Antibody Fv design against an HTH arsR-type domain-containing protein

The target is an HTH arsR-type domain-containing protein from a Verrucomicrobiota bacterium.

Target sequence: MSAIDTAKEIARIASTATLGKDVIDLLEKKVTLLTEQVTTLETQNTDLKQKVANLGQQLAGVPPKGELHPDAVRLLKLLFEHDEGLTVSETARALGISKGIAQYHYDVLLDAEMVGLRLITLMGDKLTLLLKPTGRAYLVEHGHI

Starting Fv, numbered sequentially along each chain: VH: QVQLVQSGAEVKKPGSSVKVSCKASGGTSKTYFISWVRQAPGQGLEWMGWIVTSTGQTNYAQKFQGRVIITADESSNTAYMELNSLKSEDTAVYYCAKMRLRYDSPDSDHVTVTLDIWGQGTMVTVSS VL: DIVLTQTPLSLPVSLGDQASISCRSSQSLLDSNGNNKLHWYLQKPGQSPKLLIYKASNRESGVPDRFSGSGSGTDFTLKISRVEAEDLGVYFCSQFDSYGRFTFGAGTKLELK

Backbone model:
Amino acid sequence: MSAIDTAKEIARIASTATLGKDVIDLLEKKVTLLTEQVTTLETQNTDLKQKVANLGQQLAGVPPKGELHPDAVRLLKLLFEHDEGLTVSETARALGISKGIAQYHYDVLLDAEMVGLRLITLMGDKLTLLLKPTGRAYLVEHGHI
Amino acid sequence: QVQLVQSGAEVKKPGSSVKVSCKASGGTSKTYFISWVRQAPGQGLEWMGWIVTSTGQTNYAQKFQGRVIITADESSNTAYMELNSLKSEDTAVYYCAKMRLRYDSPDSDHVTVTLDIWGQGTMVTVSS
Amino acid sequence: DIVLTQTPLSLPVSLGDQASISCRSSQSLLDSNGNNKLHWYLQKPGQSPKLLIYKASNRESGVPDRFSGSGSGTDFTLKISRVEAEDLGVYFCSQFDSYGRFTFGAGTKLELK
């Protein structure tokens, strides 16, 4: 039973009880607000799931088997030049792509063990990525550096 | 769902070393931030250090600098804490805990760090 | 290092009471973006600690709404509106500083009278 179905049942039960109009009006208002919140959250969840699926399809359909997406290669090359590591926002800005798309490529590179995570704590707690030996080897082997 | 499973209890003599393991299982992540926290009997929580399993980055509490070595085996998702030159005061339950890093907002690179999943604990007893 | 001072150290209650636990930090935990980086953990008897509240007032998933956190800067409070038996144990406040170090308060033991 959905949260909306449950809210409708509560409102129906309240209507059959001997309650004052003000109490019924308050309950209906709260049910409406909760219904709107649930609907908004469900819409946001569906949109995010669709965005993740679309990004996954874009990447799955482009590079040959065993090769990285061109933007993932650009990320590796950028990290090669930055031993200190870079944040997702810094790489997104440098490559002219959204932070969400940059994060997707980082997740792929993390899963491939080509990049690693570092926590920078001296200027606030920031999560950065840096190149691992496997990522450097990929760049060399495929002639990108 | 990620779970942290620690190695079994140990009884040690003063001056020896102990190495406690912490294996992360049940998740899909290739990297973890793992903290070590100990609790002496009837006492509070004392942070010892943490490691990032993908890069080997560590940070140690000043009290334990030079006595504790935290390592990780990325291929097995296992972190280790080695405490050297054991004293009776080191008798405690030793926990590993997964650090959770939440971006402070969708457009921020800054994170909030908490300990969201804890291992079951490993009792280390140091006695003559 | 940042020192967290909890009061009281022991809090005897009856089931159904409201409980209030204080944590005071030696330095402000309010960052430049308005986030209060103070967290609360519960360690039930015989169990590992569990995260309850992060960033002063945000409940971790699955934590009942009878738990609420408040405060800013150096003074923080955890409240339990109606104590249940499963709430008994030791409560710790904690922080993670800009040098990557965790510290904990000494703990507050919530126990039956």
């Amino acid at each position: 039973m959905s949260a909306i179905d449950t809210a409708k049942e509560i409102a129906r039960i309240a209507s059959t009880a001997t309650l004052g109009k003000d109490v019924i009006d308050l309950l209906e208002k709260k049910v409406t607000l909760l219904t709107e919140q649930v609907t908004t959250l469900e819409t946001q969840n569906t949109d995010l799931k669709q965005k993740v699926a679309n990004l996954g399809q874009q990447l799955a359909g482009v590079p040959p088997k065993g090769e990285l997406h061109p933007d993932a290669v650009r990320l590796l090359k950028l990290l090669f030049e930055h031993d200190e590591g870079l944040t997702v926002s810094e790489t997104a800005r440098a490559l002219g792509i959204s932070k969400g798309i940059a994060q997707y490529h980082y997740d792929v590179l993390l899963d491939a063990e080509m990049v690693g995570l570092r926590l920078i704590t001296l200027m606030g707690d920031k999560l950065t990525l840096l190149l691992k030996p496997t990522g450097r080897a990929y760049l060399v082997e495929h002639g990108h550096i | 769902q990620v779970q942290l499973v620690q190695s079994g209890a140990e009884v040690k003599k003063p001056g020896s070393s102990v190495k406690v393991s912490c294996k992360a299982s049940g998740g899909t992540s290739k990297t973890y931030f793992i903290s070590w926290v100990r609790q002496a009997p009837g006492q509070g929580l004392e942070w010892m250090g943490w490691i990032v399993t993908s890069t080997g980055q560590t940070n140690y509490a000043q009290k334990f600098q030079g006595r504790v070595i935290i390592t990780a085996d990325e291929s097995s998702n296992t972190a280790y804490m080695e405490l050297n030159s054991l004293k009776s005061e080191d008798t405690a339950v030793y926990y590993c805990a997964k650090m959770r890093l939440r971006y402070d907002s969708p457009d921020s690179d800054h994170v909030t760090v908490t300990l969201d999943i804890w291992g079951q604990g490993t009792m280390v007893t140091v006695s003559s | 290092d940042i020192v967290l001072t909890q009061t009281p150290l022991s809090l005897p209650v009856s089931l159904g009471d409201q409980a209030s636990i204080s944590c005071r930090s030696s330095q402000s935990l309010l960052d430049s973006n308005g986030n209060n980086k103070l967290h609360w953990y519960l360690q039930k008897p015989g169990q590992s600690p569990k995260l309850l509240i992060y960033k002063a007032s945000n409940r971790e998933s699955g934590v009942p709404d009878r738990f609420s956190g408040s405060g800013s800067g150096t003074d923080f409070t955890l409240k339990i509106s109606r104590v249940e038996a499963e709430d008994l144990g030791v409560y710790f406040c904690s922080q993670f500083d800009s040098y990557g170090r965790f510290t904990f308060g000494a703990g507050t033991k919530l126990e039956l009278k």

All structures and binding effects described here were computed, not measured.

1. The first round made the swaps H:K30N, H:S54F and H:H110E (H: and L: mark the binder's heavy and light chains; target residues have no prefix). H:Lys30 had formed a salt bridge with Glu113, H:Ser54 had hydrogen-bonded to the Leu117 backbone, and H:His110 had rested against Gly124 and Lys126. Predicted binding was greatly reduced, so the starting design remained the baseline. The variant could not be placed reliably, leaving the cause open.

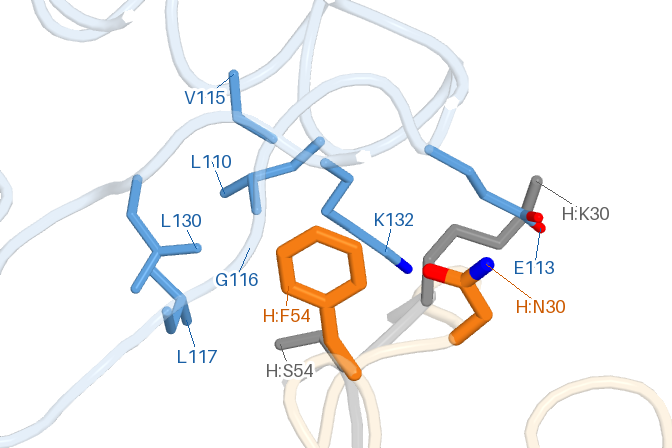
H:S54F and H:K30N are overlaid on the earlier pose near Glu113, Leu117 and Lys132, with old side chains gray, new ones orange and target residues blue. Only one of the repeated predictions is pictured each time, with dashes for its possible hydrogen bonds; only those that persist from model to model count as bonds in the text.

2. H:D107V, H:D109P and H:H110Q all lay in CDR-H3. H:Asp107 had only grazed Lys99, whereas H:Asp109, next to H:His110, had paired with that lysine and hydrogen-bonded to Thr87 and Ser89. The set was predicted to destabilize the complex severely and gave no dependable structure. Proline cannot supply those polar contacts and restricts the backbone, making it a plausible contributor.

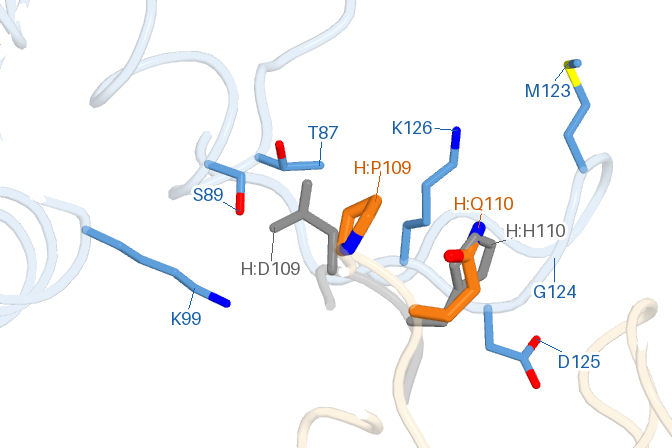
H:D109P and H:H110Q appear with Thr87, Ser89, Lys99 and Lys126.

3. Next came H:V52A in CDR-H2 and H:R100Q in CDR-H3. The valine had leaned on Leu117, while the arginine had no lasting target contact. Predicted binding was improved, and both swaps entered the baseline. H:Ala52 hardly reached Leu117, and H:Gln100 found no steady partner. H:Leu101 gained Leu127, while H:Thr31 and L:Tyr99 eased away from Leu117 and Leu122, respectively. The loops may have resettled, but these contacts did not clearly explain the gain.

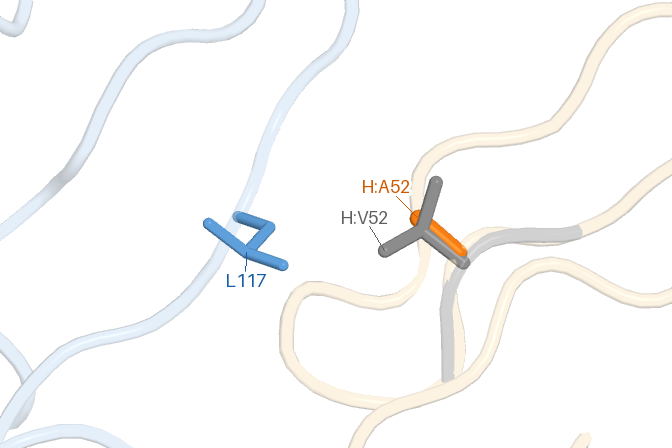
H:V52A is shown beside Leu117, with the old binder laid onto the new pose.

4. This round combined H:G26Y, H:S54F and H:S108T. H:Gly26 had no steady contact, H:Ser54 had bonded to the Leu117 backbone, and H:Ser108 had engaged Lys99 through its own backbone. The swaps were predicted to weaken binding and were dropped. H:Tyr26 stayed off the target, and H:Thr108 kept the Lys99 bond. H:Phe54 lay against Gly116, Leu130 and Lys132, but neither it nor H:Thr55 bonded to the Leu117 backbone. The added packing probably did not repay the lost hydrogen bonds to that strand.

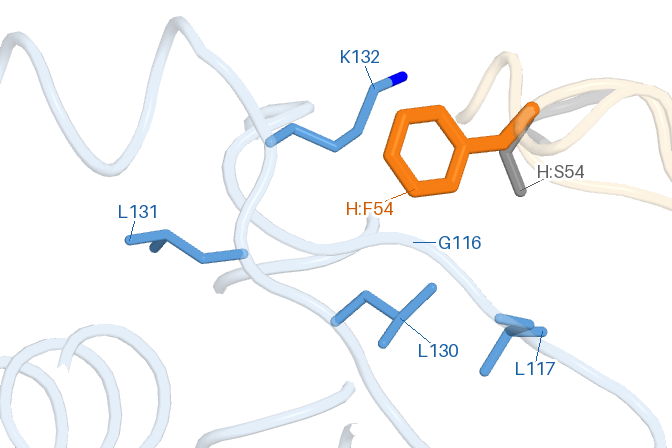
H:S54F is drawn among Gly116, Leu117, Leu130 and Lys132.

5. The swaps were H:K30R, H:L101I and L:Y99G. H:Lys30 had paired with Glu113, H:Leu101 had contacted Leu127, and L:Tyr99 in CDR-L3 had brushed Thr121 and Leu122. Together they were predicted to stabilize the complex, and all were carried forward. H:Arg30 kept the salt bridge, L:Gly99 just reached Thr121, and H:Ile101 met Leu119 as well as Leu127. Isoleucine's branching may have suited this hydrophobic patch, although its effect was not isolated.

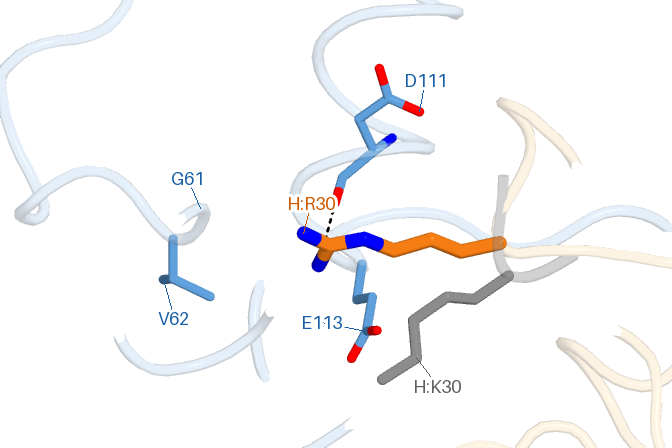
H:K30R is shown with Asp111 and Glu113.

6. H:F33Y came with H:Y103F and L:S98L. H:Phe33 in CDR-H1 had nestled among Leu117, Arg118, Leu119 and Leu127. H:Tyr103 had skimmed Val88, Gln103 and Leu127, and L:Ser98 the loop around Thr121. Predicted binding was sharply reduced, and the baseline stood. H:Phe103 and L:Leu98 remained peripheral. H:Tyr33 hydrogen-bonded to the Leu117 and Leu119 backbones but lost Arg118 and Leu127, while H:Ile101 lost Leu119. Accommodating the hydroxyl may have pulled the ring out of its nonpolar seat.

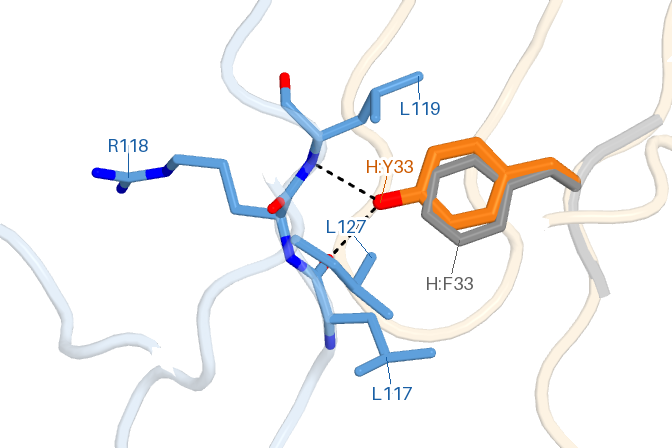
H:F33Y appears with Leu117, Arg118, Leu119 and Leu127.

7. H:T31Y and H:F33M both altered CDR-H1, where the threonine had lightly touched Leu110 and Leu117 and the phenylalanine had spanned the leucine patch. The pair was predicted to destabilize the complex and was not kept. H:Tyr31 covered Leu110 and Leu117 and hydrogen-bonded to the target's Asp107. However, H:Met33 held only Leu119, which H:Ile101 again lost. A flexible methionine was probably a poor substitute for the broad, flat ring.

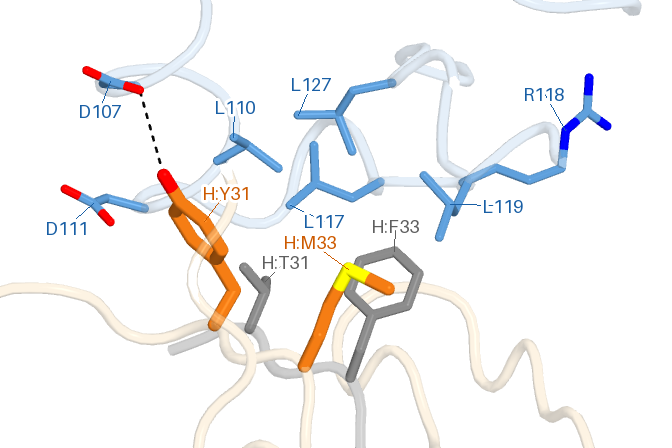
H:F33M and H:T31Y are drawn with the target's Asp107, Leu110, Leu117 and Leu119.

8. This round introduced H:F33I, H:S54N and L:G100R. H:Phe33 had covered the leucine patch, H:Ser54 had bonded to Leu117 and Lys132, and L:Gly100 had grazed Thr121. The combination was predicted to weaken binding greatly and was discarded. H:Ile33 made no steady contact, and H:Asn54 lost the serine's hydrogen bonds. L:Arg100 reached Leu119 and H:Tyr103 bonded to Gln103, but these gains apparently could not offset a looser hold on the strand.

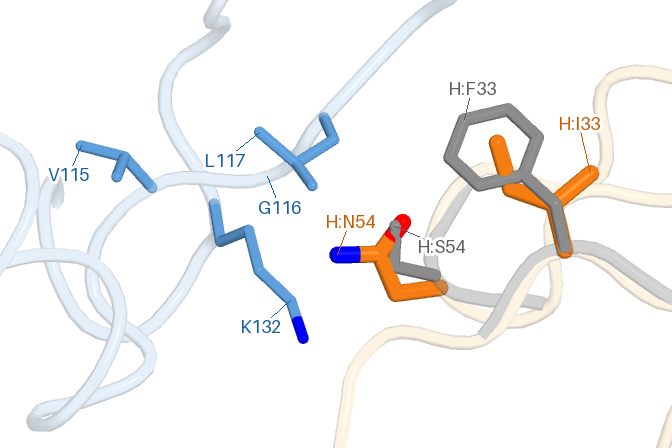
H:S54N and H:F33I are shown with Val115, Gly116, Leu117 and Lys132.

9. H:H110K and H:V111D changed neighbors in CDR-H3. The histidine had lain against Gly124 and Lys126, and the valine against Asp125, with a hydrogen bond between their backbones. Predicted binding was drastically reduced, leaving the baseline in place. No reliable pose emerged, but charge repulsion was a reasonable suspect, since the old arrangement would put lysine beside Lys126 and aspartate beside Asp125.

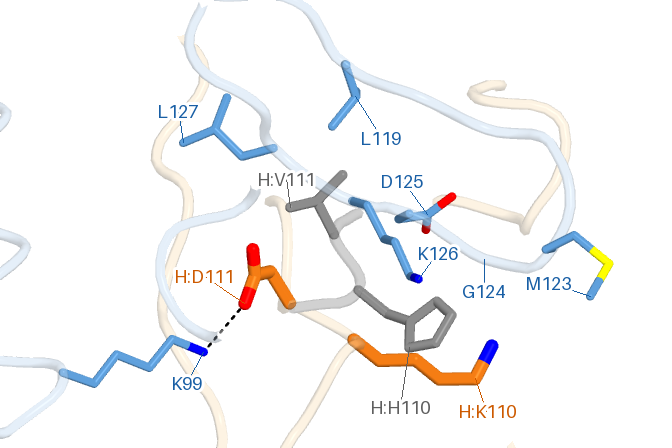
H:V111D and H:H110K appear alongside Gly124, Asp125 and Lys126.

10. H:A52V and H:I101L restored starting residues, alongside H:H110D. H:Ala52 had grazed Leu117, H:Ile101 had contacted Leu119 and Leu127, and H:His110 had met Gly124 and Lys126. These swaps were predicted to weaken binding and were set aside. H:Val52 regained Leu117 and H:Asp110 formed a salt bridge with Lys126. Meanwhile H:Leu101 only skimmed its leucines, H:Phe33 lost Arg118, and H:Asp109 lost Lys126. The lost packing may have outweighed the new charge pair.

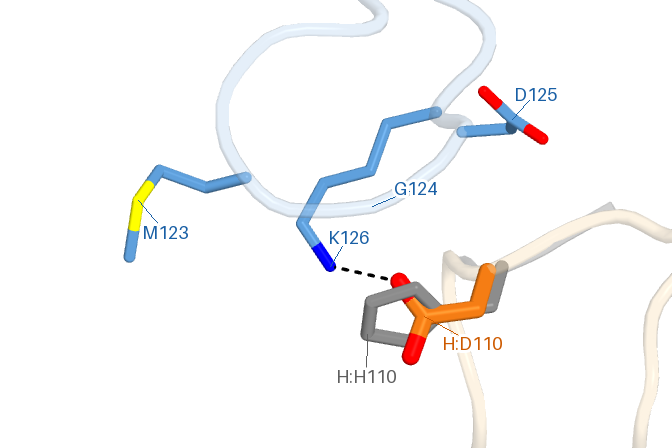
H:H110D is drawn beside Met123, Gly124, Asp125 and Lys126.

11. H:T28I, H:T31V and L:G99D sat at the rim. H:Thr28 had been in faint contact with Asp111, H:Thr31 with Leu110 and Leu117, and L:Gly99 with Thr121. The set was predicted to strengthen binding and joined the baseline. Neither H:Ile28 nor H:Val31 touched the target steadily, and L:Asp99 merely brushed Thr121. The unchanged H:Tyr32 settled onto Leu110 and Leu117, though H:Ile101 lost Leu127. The benefit may have been indirect, through a repositioned CDR-H1.

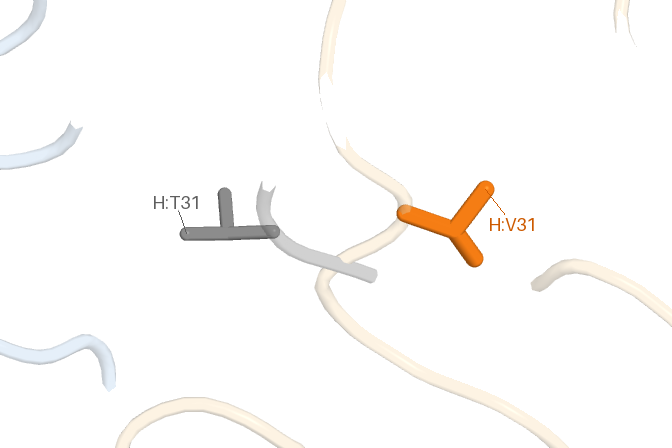
H:T31V is shown with no target residue close enough to draw.

12. H:Y103F was paired with H:D109N. The tyrosine had skimmed Val88, Lys99, Gln103 and Leu127, while the aspartate had bonded to Thr87 and Ser89 and leaned on Lys126. Predicted binding was reduced, so neither swap was retained. H:Phe103 pressed against Lys99 and H:Ile101 regained Leu127. H:Asn109 kept the hydrogen bonds but lost Lys126, suggesting that a negative charge was useful near the target's lysines.

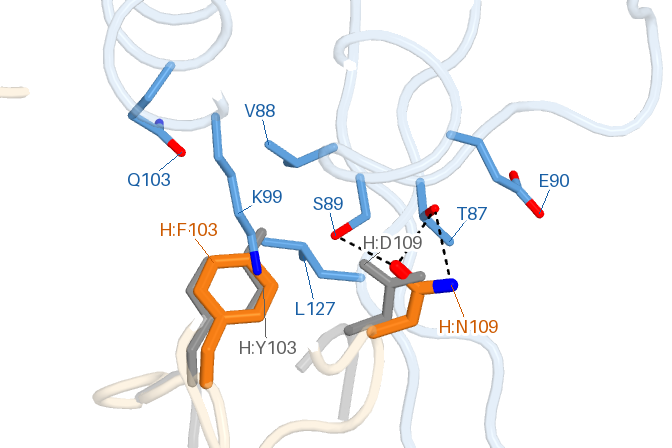
H:D109N and H:Y103F appear with Thr87, Ser89, Lys99 and Gln103.

13. The swaps here were H:F33T, H:Y103R and L:S98T. H:Phe33 had occupied the leucine patch, H:Tyr103 had lain loosely near Lys99, and the L:Ser98 backbone had bonded to Thr121. They were predicted to destabilize the complex strongly, and the baseline held. Without a trustworthy pose the cause was uncertain, though removal of the phenyl ring fitted the earlier pattern at that position.

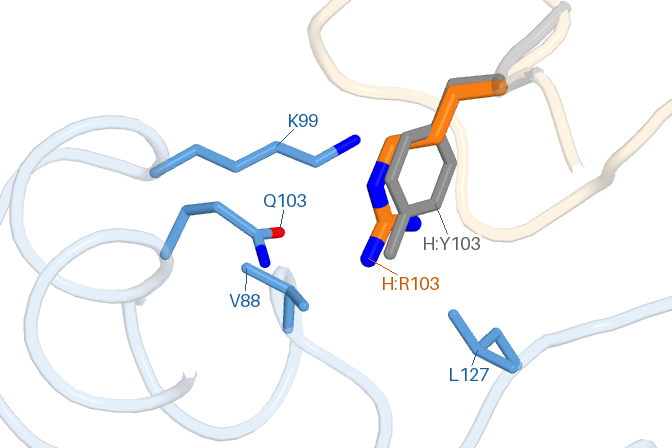
H:Y103R is overlaid on the earlier pose near Val88, Lys99, Gln103 and Leu127.

14. H:A52M, H:T55Y and H:V111Q each enlarged a side chain. H:Ala52 had grazed Leu117, H:Thr55 had sat on Gly116 and Leu117 and bonded to the latter's backbone, and H:Val111 had paired with Asp125. Predicted binding was greatly reduced, and the swaps were dropped. No dependable structure was obtained, so crowding between CDR-H2 and the target strand remained only a possibility.

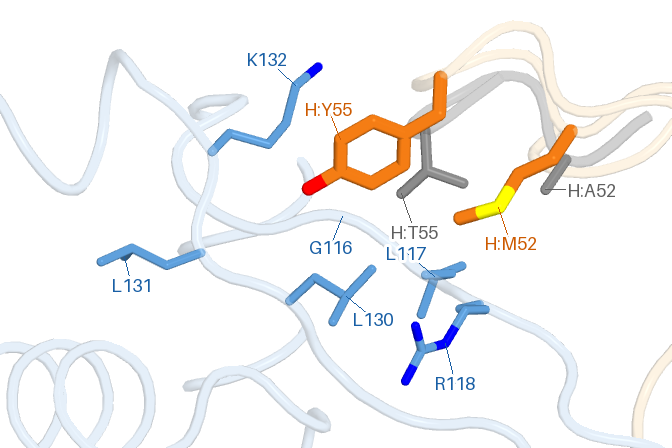
H:T55Y and H:A52M are drawn with Gly116, Leu117, Arg118 and Lys132.

The best design overall came from round 11, with predicted binding greatly improved over the start. Relative to the starting Fv, it carried H:T28I, H:K30R, H:T31V, H:V52A, H:R100Q, H:L101I and L:Y99D.

Final sequence: VH: QVQLVQSGAEVKKPGSSVKVSCKASGGISRVYFISWVRQAPGQGLEWMGWIATSTGQTNYAQKFQGRVIITADESSNTAYMELNSLKSEDTAVYYCAKMQIRYDSPDSDHVTVTLDIWGQGTMVTVSS VL: DIVLTQTPLSLPVSLGDQASISCRSSQSLLDSNGNNKLHWYLQKPGQSPKLLIYKASNRESGVPDRFSGSGSGTDFTLKISRVEAEDLGVYFCSQFDSDGRFTFGAGTKLELK

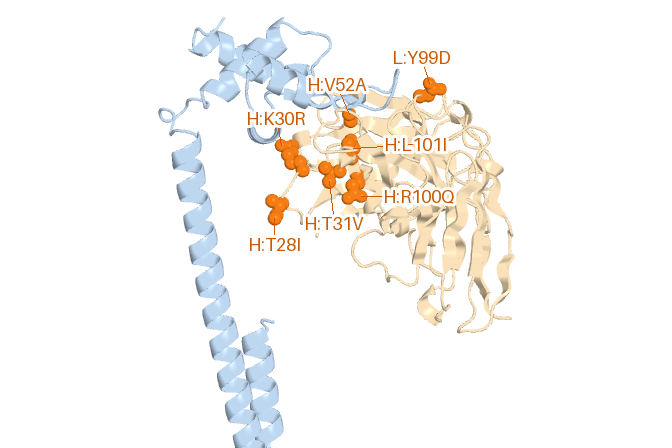
The whole final complex is shown with the target pale blue, the binder pale orange and side chains that differ from the start as orange spheres.

The predictions favored nonpolar cover for the target's Leu117, Leu119 and Leu127, centered on H:Phe33 and supported by H:Tyr32, H:Trp50, H:Ile101 and L:Phe96. Beside that patch they favored small residues: H:Ala52, plus the hydroxyl-bearing H:Ser54 and H:Thr55, which joined H:Gln57 in hydrogen bonding to the strand's backbone. Farther out, the preferred design had the basic H:Arg30 facing Glu113, the acidic H:Asp109 at Thr87 and Ser89, and H:His110 and H:Val111 along Gly124 to Lys126.

The same predictions argued against replacing H:Phe33, H:Asp109 or H:His110, putting bulky side chains against the strand from CDR-H2, or setting like charges beside Asp125 and Lys126. Because every round bundled swaps, these preferences are inferences about individual positions. The predicted gains came from changing residues around the main contacts while preserving those contacts.